A binder at this site has to handle a surface on which arginines lie among aromatic and aliphatic side chains, mostly on β-strands, with a hydrophobic helical stretch alongside. Covering the nonpolar groups can also strip water from the charged ones, so the two have to be accommodated together. The target is a curlin associated repeat-containing protein from Sphingomonadaceae, possibly a single domain of it, and the binder is an antibody Fv.

Target sequence: MTLRQFTTIIVSTLAIAASISTAEARNRSFQYSHSRNVQGPNGRGLHSSYNASRGGGQAAMTRNVQTNDGRGFSSQRGYQAQDGQFHGSTSHVTNSGKSWGRSTSATANGDGTATYHRNMTGPNGGSASWSGTIGD

Starting Fv: VH: QVQLVQSGAEVKKPGSSVKVSCKASGGTFRIYIINWVRQAPGQGLEWMGGIEPVAGYTNYAQKFQGRVTITADKSTSTAYMELSSLRSEDTAVYYCARSEDSLRSLNEYLDVWGQGTTVTVSS VL: QSVLTQPPSASGTPGQRVTISCSGSSSHIEAEPINWYQQLPGTAPKLLIYDNNKRPSGVPDRFSGSKSGTSASLAISGLQSEDEADYYCAAYDDYDNRFVFGGGIKLTVL

Co-folded model of the target and the binder:
């Protein structure tokens, strides 16, 4: 017996925009962005945009997704690393205001160890934080 | 170079519990989580929970909350998963797997897997 | 309701390019990077692709991943008999702080 899922016919328009900053050639930096429009039957569809960059001990990505019926969210991810310090995070928020994400900060102690701190926040108000030391 | 070595296969009766060990070898200067993933015969992968051994932070899948306990012993580099009130549906291969924390990547993925521990629950 | 959906099987012949799909059923999962695991028969899963399209050391470049909107794909070019395995897409769901796996797809090499 073969089960078939109904495939929704999606008409999509891809808009690809790629940009390279002049600083990338020296620091191996780049930026990338694109957007996508996906439209389906019965007025269902979404639009999304996407941006990414990397270079100089850092990276970032952002995404925005919006449906035709007004549901949507924004996302950010990124890190920075410099001089024995690290900070990385994710952050998400819906159009209705729910938000969630996590972060990590770490510091090299100069003795082969690093101390870190982490935070986490859930969309329903839960949160946690904790710390530790890694290395040797 | 990290390896995860699990304890051997177990045969259990319904209503009992099982405790599977996962010993990490090969040091690392990283924040990591030891996760537990099971696979029933002919079925897919199912995450059960995990522990960050350095800080002792645990996180459990809602389906297993109240039945699973995950612990770690830092001095032996060993994590443990205990599943209680066993039922025949708990017959599966239980894997431990390490996720490297997002210090370099803001994504969590399971980069090192143990060999698996077969747990059979039968009466 | 699976958060990540995969067809149950696929097949190909040696030398062929095969594409294996994975789709999300939730908008907050679309925000997450997709990872892929290969499980050879009788063995533990192995990380194949991470962060949508990155290969760990030791994975041949004939394996490639991509993600577009709510859909992700694993492509295998130059298909070999050793590629016969189960393939799982997966994500870490920041919303629920859990790993989520697709149902898996069995690839048969004819």
């Amino acid at each position: 017996m073969t089960l078939r899922q109904f495939t929704t016919i999606i008409v999509s328009t891809l808009a690809i925009a790629a940009s390279i900053s002049t600083a990338e050639a020296r620091n191996r930096s780049f930026q990338y962005s694109h957007s996508r429009n996906v439209q389906g039957p019965n007025g269902r569809g979404l639009h999304s945009s996407y941006n990414a960059s990397r270079g100089g001990g850092q990276a970032a990505m952002t995404r925005n997704v919006q449906t035709n019926d007004g549901r949507g969210f924004s996302s950010q991810r990124g890190y920075q690393a410099q001089d024995g310090q690290f900070h990385g995070s994710t952050s998400h928020v819906t159009n209705s205001g729910k938000s969630w994400g996590r972060s990590t900060s770490a510091t090299a102690n100069g003795d082969g160890t690093a101390t870190y701190h982490r935070n986490m926040t859930g969309p329903n108000g839960g949160s946690a934080s904790w710390s530790g030391t890694i290395g040797d | 170079q990290v390896q995860l070595v699990q304890s051997g296969a177990e045969v259990k009766k319904p209503g009992s519990s099982v405790k599977v060990s996962c010993k990490a070898s090969g040091g690392t200067f990283r924040i990591y989580i030891i996760n537990w993933v099971r696979q029933a015969p002919g079925q897919g992968l199912e995450w059960m929970g995990g522990i960050e051994p350095v800080a002792g932070y645990t996180n459990y899948a809602q389906k297993f909350q109240g039945r699973v306990t995950i612990t770690a012993d830092k001095s032996t580099s060993t994590a443990y998963m205990e599943l209680s009130s066993l039922r025949s549906e708990d017959t599966a291969v239980y894997y431990c797997a390490r996720s490297e924390d997002s210090l370099r990547s803001l994504n969590e993925y399971l980069d090192v897997w143990g060999q698996g521990t077969t747990v059979t629950v039968s009466s | 309701q699976s958060v990540l959906t995969q067809p149950p099987s696929a097949s190909g012949t040696p030398g062929q390019r095969v594409t294996i799909s994975c789709s999300g059923s939730s908008s907050h999962i679309e925000a997450e990077p997709i990872n892929w695991y290969q499980q050879l028969p009788g063995t533990a899963p192995k990380l194949l692709i991470y962060d949508n399209n990155k290969r760990p050391s030791g994975v041949p470049d004939r394996f490639s991943g991509s993600k577009s909107g709510t859909s992700a794909s694993l492509a295998i070019s130059g298909l070999q008999s050793e590629d016969e395995a189960d393939y799982y897409c997966a994500a870490y769901d920041d919303y629920d702080n859990r790993f989520v796996f697709g149902g898996g797809i069995k690839l048969t090499v004819l």

All structures are computed, and every effect on binding is a prediction drawn from how a model rates the interface, with nothing measured. Numbering runs sequentially along each chain and follows no antibody scheme. Binder residues carry the label VH or VL, and unlabelled residues belong to the target. Each mutant is built on and compared with the template, the best design up to that point.

## Mutant 1: VH L106D

VH L106D puts a carboxylate in CDR-H3, where the leucine lies against R77, G78 and G88 and makes a backbone hydrogen bond to R77. The mutant scores far below the starting Fv, which remains the template. The model cannot place it reliably, so there are no new contacts to read. A plausible reason is that the flat surface over two glycines suits a nonpolar side chain, even with an arginine nearby.

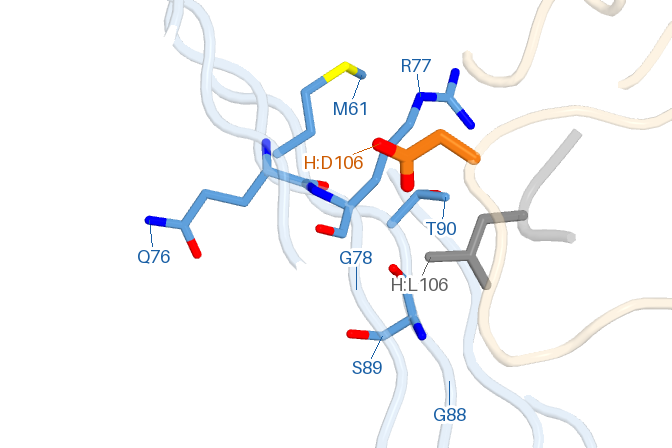
VH L106D is overlaid on the template's pose near R77, G78 and G88, with the old side chain gray, the new one orange and target residues blue. Only one of the repeated predictions is pictured each time, with dashes for its possible hydrogen bonds; only those that persist from model to model count as bonds in the text.

## Mutant 2: VL A31W

VL A31W enlarges a CDR-L1 alanine whose only partner is F73. Predicted affinity increases, and this mutant becomes the template. The tryptophan keeps F73 and also reaches R63 and V65, so the gain probably comes from covering surface that a methyl group cannot span. The pose shifts as well: VH V54 meets I134, VH D101 hydrogen-bonds to T104, and the backbone bond to R77 passes from VH L106 to VH S105.

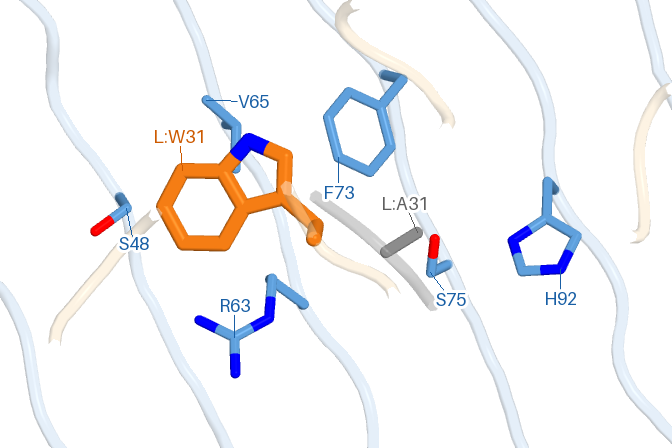
VL A31W is shown with R63, V65 and F73.

## Mutant 3: VH S102K

VH S102K replaces a CDR-H3 serine that has no persistent contact with the target. The mutant ranks lower, and the serine stays. The lysine finds no steady partner either, but neighbouring VH D101 loses a salt bridge to R102 and its hydrogen bond to T104. The cost appears indirect, perhaps because the added positive charge competes for that aspartate or alters the loop.

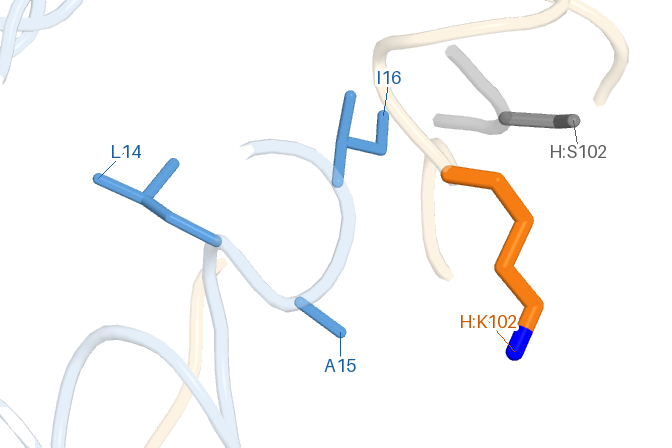
VH S102K is drawn with L14, A15 and I16.

## Mutant 4: VH R104E

VH R104E reverses the charge of a CDR-H3 arginine that sits close to another positive residue, R54. It comes out far behind in the prediction and is dropped. No dependable pose emerges. Simple charge pairing would favor the glutamate, so the one visible interaction does not explain the result.

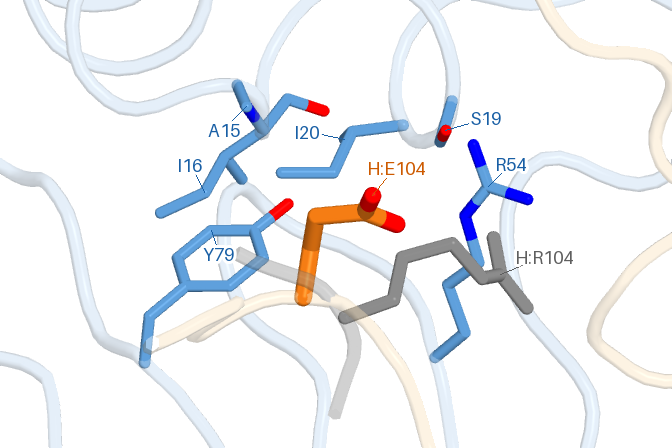
VH R104E appears with I16, I20, R54 and Y79.

## Mutant 5: VH L106G

VH L106G removes a side chain that, in the current template, rests on G88, S89 and T90, while the residue makes a backbone hydrogen bond to R102. The substitution is predicted to destabilize the complex greatly and is not kept. In a shifted pose, the glycine makes only a backbone hydrogen bond to R77. Lost nonpolar packing is the likely cost, and a more flexible loop may add to it.

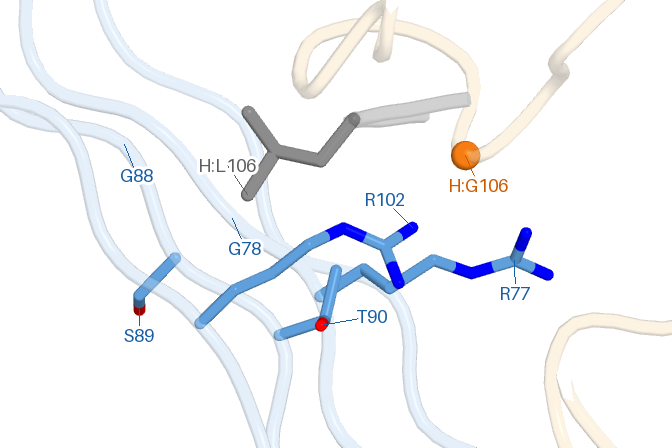
The view of VH L106G includes R77, G88, S89, T90 and R102.

## Mutant 6: VH L106D

VH L106D is now made on the template carrying VL W31, replacing the leucine that covers G88, S89 and T90. Predicted affinity decreases sharply, so the leucine remains. The aspartate forms a salt bridge with R77, but the pose moves, and packing is lost between VH E52 and W130 and between VH Y57 and M120. Taken with the glycine result, this suggests that the position needs hydrophobic bulk that an ion pair cannot replace.

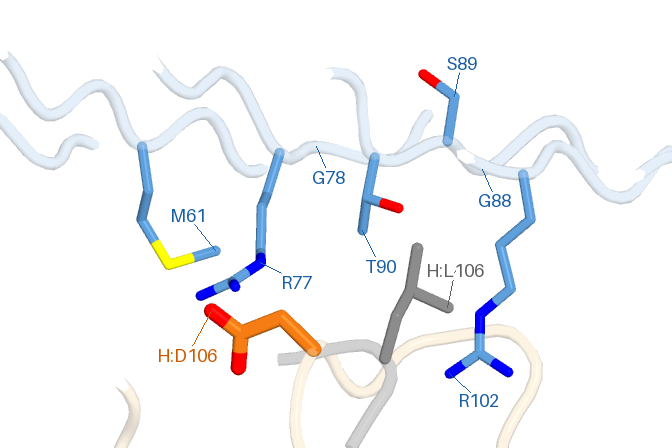
VH L106D is shown among R77, G88, S89 and T90.

## Mutant 7: VL D94F

VL D94F places an aromatic ring where a CDR-L3 aspartate hydrogen-bonds to T90 and H92 and pairs with R102. This mutant ranks far lower, leaving the template unchanged. The phenylalanine lies against F73 and H92, and the Fv adopts a different pose. The ring can replace none of the carboxylate's polar bonds, which probably help to orient the binder.

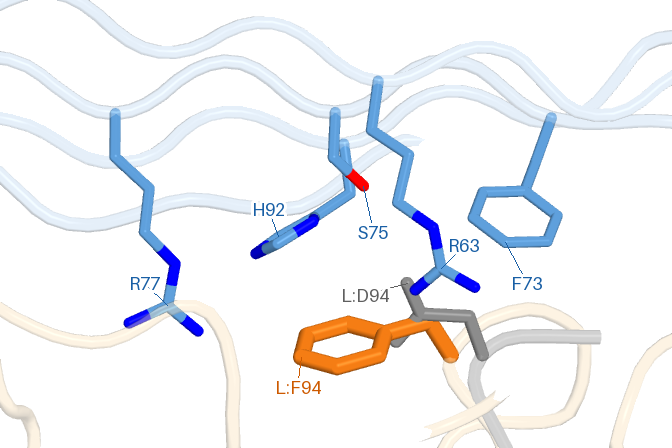
VL D94F is drawn near F73 and H92, with the template overlaid on the mutant's pose.

## Mutant 8: VH E108W

VH E108W places an aromatic ring where a CDR-H3 glutamate forms salt bridges with R102 and R118. The mutant scores above the template and takes its place, carrying VL W31 along. The indole lies against R102 and M120, chemistry that plausibly suits it, since a broad ring can stack on a guanidinium group and also cover methionine. Nearby, VH D101 gains packing against R118 but loses its bonds to R102 and T104, while VH L106 recovers G78 and its backbone bond to R77.

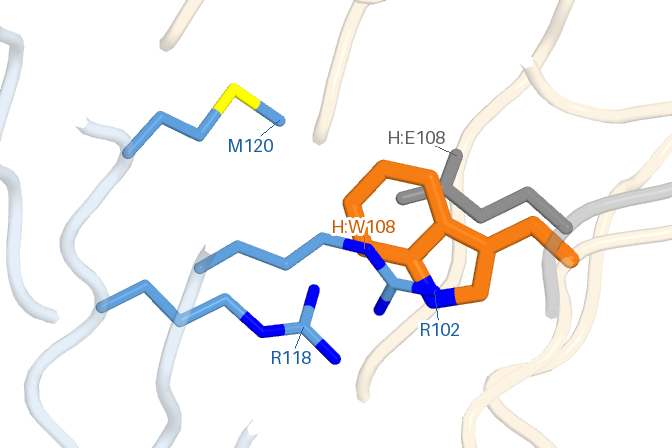
VH E108W appears beside R102, R118 and M120.

## Mutant 9: VH R104E

VH R104E is made on the new template, in which the arginine leans on I16 and I20 in the target's helical stretch. A large decrease in predicted affinity follows, and the arginine is retained. The glutamate only grazes S19, the pose shifts, and VH L106 loses G78 and its backbone bond to R102. A shorter, acidic side chain seems unable to hold CDR-H3 against the helix in the same way.

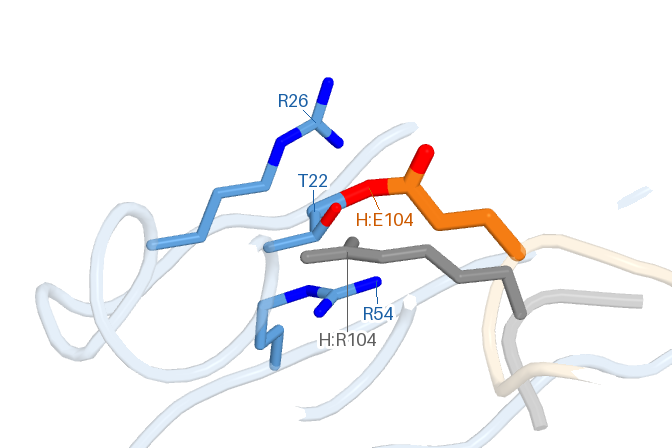
VH R104E is shown with T22, R26 and R54, with the template overlaid on the mutant's pose.

## Mutant 10: VL D94S

VL D94S shortens and neutralizes the aspartate, which now bridges both R77 and R102 while hydrogen-bonding to T90 and H92. The mutant comes out behind in the prediction and is set aside. Serine makes a hydrogen bond to W100 in place of that network, and VL W31 loses R63. A small polar group is tolerated better than phenylalanine was on the earlier template, but both results point to a need for the carboxylate.

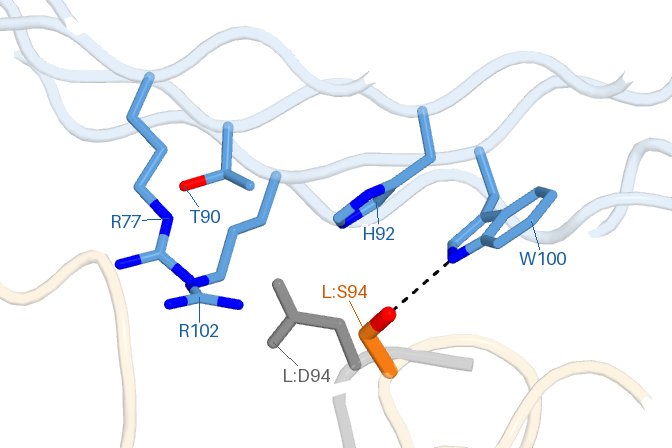
VL D94S is drawn with R77, T90, H92, W100 and R102.

## Mutant 11: VL Y95D

VL Y95D exchanges a CDR-L3 tyrosine that lies against W100 and P123 for a small acid. It scores far below the template and is not carried forward. The model gives no trustworthy placement for this mutant. Tryptophan and proline are natural partners for an aromatic ring, and an aspartate would likely give up that packing while being costly to desolvate.

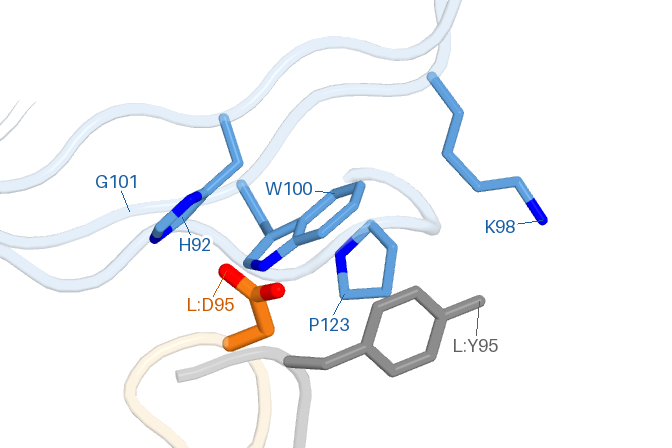
VL Y95D is overlaid on the template's pose near K98, W100 and P123.

## Mutant 12: VH N107D

VH N107D adds a negative charge, with little change in shape, to a CDR-H3 asparagine that just brushes R102. The change is predicted to destabilize the complex severely, and the template stands. The aspartate forms no lasting contact with the target. As the pose shifts, VH L106 loses G78 and its backbone bond to R77, which suggests that the asparagine matters mainly for the shape of the loop.

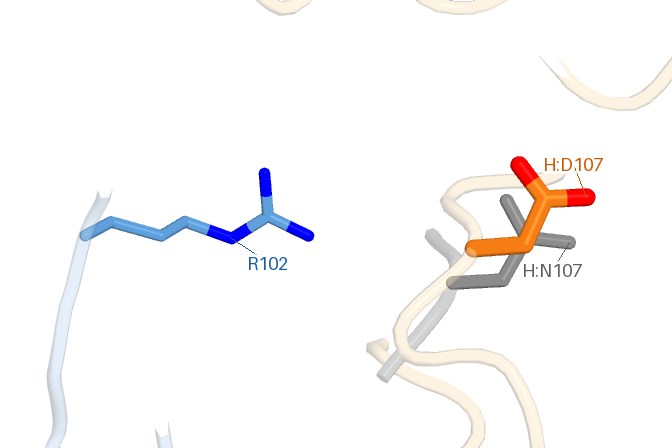
VH N107D is shown with R102.

## Mutant 13: VH A55R

VH A55R puts a long, charged side chain in CDR-H2, where alanine sits against W130. The mutant falls far behind in the prediction, so alanine stays. The arginine touches W130 and S131 and hydrogen-bonds to the S131 backbone. However, the pose moves, VH E52 and VH V54 lose their packing against Y116, and VH E52 loses a salt bridge to R118. Making room for arginine apparently costs more than its own contacts return.

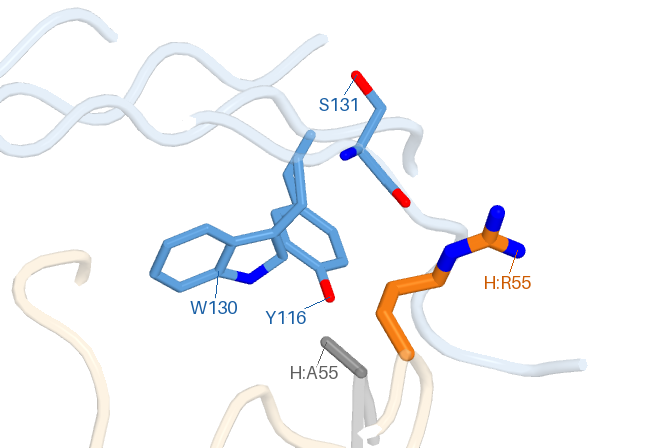
The view of VH A55R includes Y116, W130 and S131.

## Mutant 14: VH R104M

VH R104M swaps the arginine lying on I16 and I20 for a long, uncharged side chain. It ranks far lower and is discarded. Methionine settles against L14 and Y79 in a shifted pose, and VL P33 loses R77. Hydrophobic length alone therefore seems insufficient. Since glutamate also fares poorly, arginine's reach, its positive charge or both may be needed.

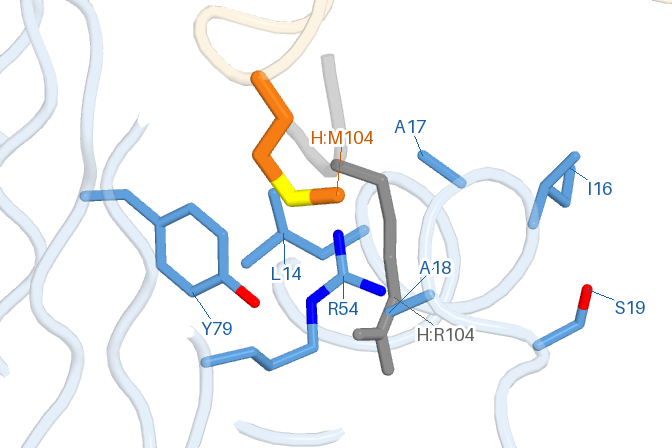
VH R104M appears with L14, I16, R54 and Y79.

## Mutant 15: VL Y92R

VL Y92R replaces a CDR-L3 tyrosine that makes only glancing contact with R102 and M120. Predicted affinity decreases steeply, and the tyrosine is kept. The new arginine sits close to R102, and in the shifted pose VH E52 loses its hydrogen bonds to Y116 and W130, although VL W31 gains Y50 and M61. Repulsion between like charges is a likely cause, with effects that reach the other antibody chain.

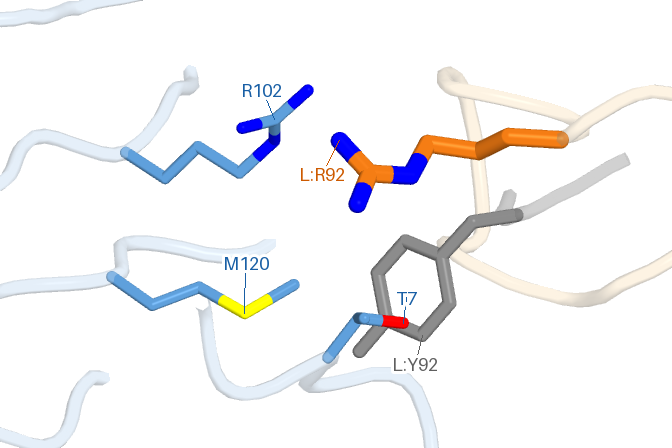
VL Y92R is drawn with R102 and M120.

## Mutant 16: VH N107Y

VH N107Y puts a large aromatic side chain in place of the asparagine that lightly touches R102. The mutant scores below the template, which is retained. Tyrosine reaches M61 and R77, while VH D101 loses its packing against R118. The contacts do not clearly account for the decline, though both substitutions here fit the idea that asparagine supports the loop's conformation.

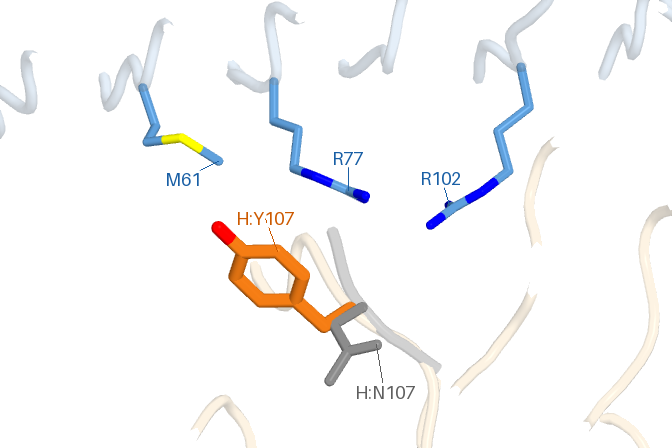
VH N107Y is shown beside M61, R77 and R102.

## The design and the site

The best design overall is mutant 8, VL A31W + VH E108W. It ranks far higher than the starting Fv, and its interface is predicted with confidence.

Final Fv: VH: QVQLVQSGAEVKKPGSSVKVSCKASGGTFRIYIINWVRQAPGQGLEWMGGIEPVAGYTNYAQKFQGRVTITADKSTSTAYMELSSLRSEDTAVYYCARSEDSLRSLNWYLDVWGQGTTVTVSS VL: QSVLTQPPSASGTPGQRVTISCSGSSSHIEWEPINWYQQLPGTAPKLLIYDNNKRPSGVPDRFSGSKSGTSASLAISGLQSEDEADYYCAAYDDYDNRFVFGGGIKLTVL

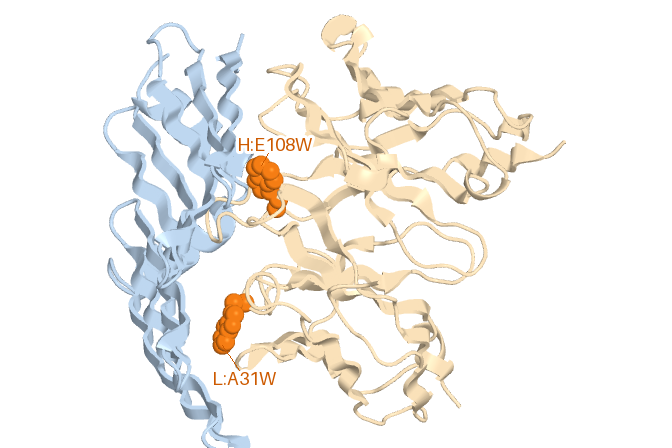
The whole complex is shown with the target pale blue, the binder pale orange, and the side chains of VL A31W + VH E108W as orange spheres.

The predictions favor large aromatic side chains where a target arginine adjoins nonpolar surface: VL W31 against R63, V65 and F73, and VH W108 against R102 and M120. They also favor an aromatic ring at VL 95 for W100 and P123, and a hydrophobic side chain at VH 106 over G78 and G88. Among charged residues, they prefer aspartate at VL 94, where it links R77, R102, T90 and H92, and arginine at VH 104, against I16 and I20. In CDR-H2, a small residue at VH 55 appears to preserve the contacts of VH E52 and VH V54 around Y116.

The predictions disfavor adding acids merely because the target is rich in arginine, as VH 104, VH 106, VH 107 and VL 95 all show. They also disfavor new positive charges at VH 55, VH 102 and VL 92. Residues with little direct contact are not necessarily free to change: VH S102, VH N107 and VL Y92 each rank higher than every replacement tried.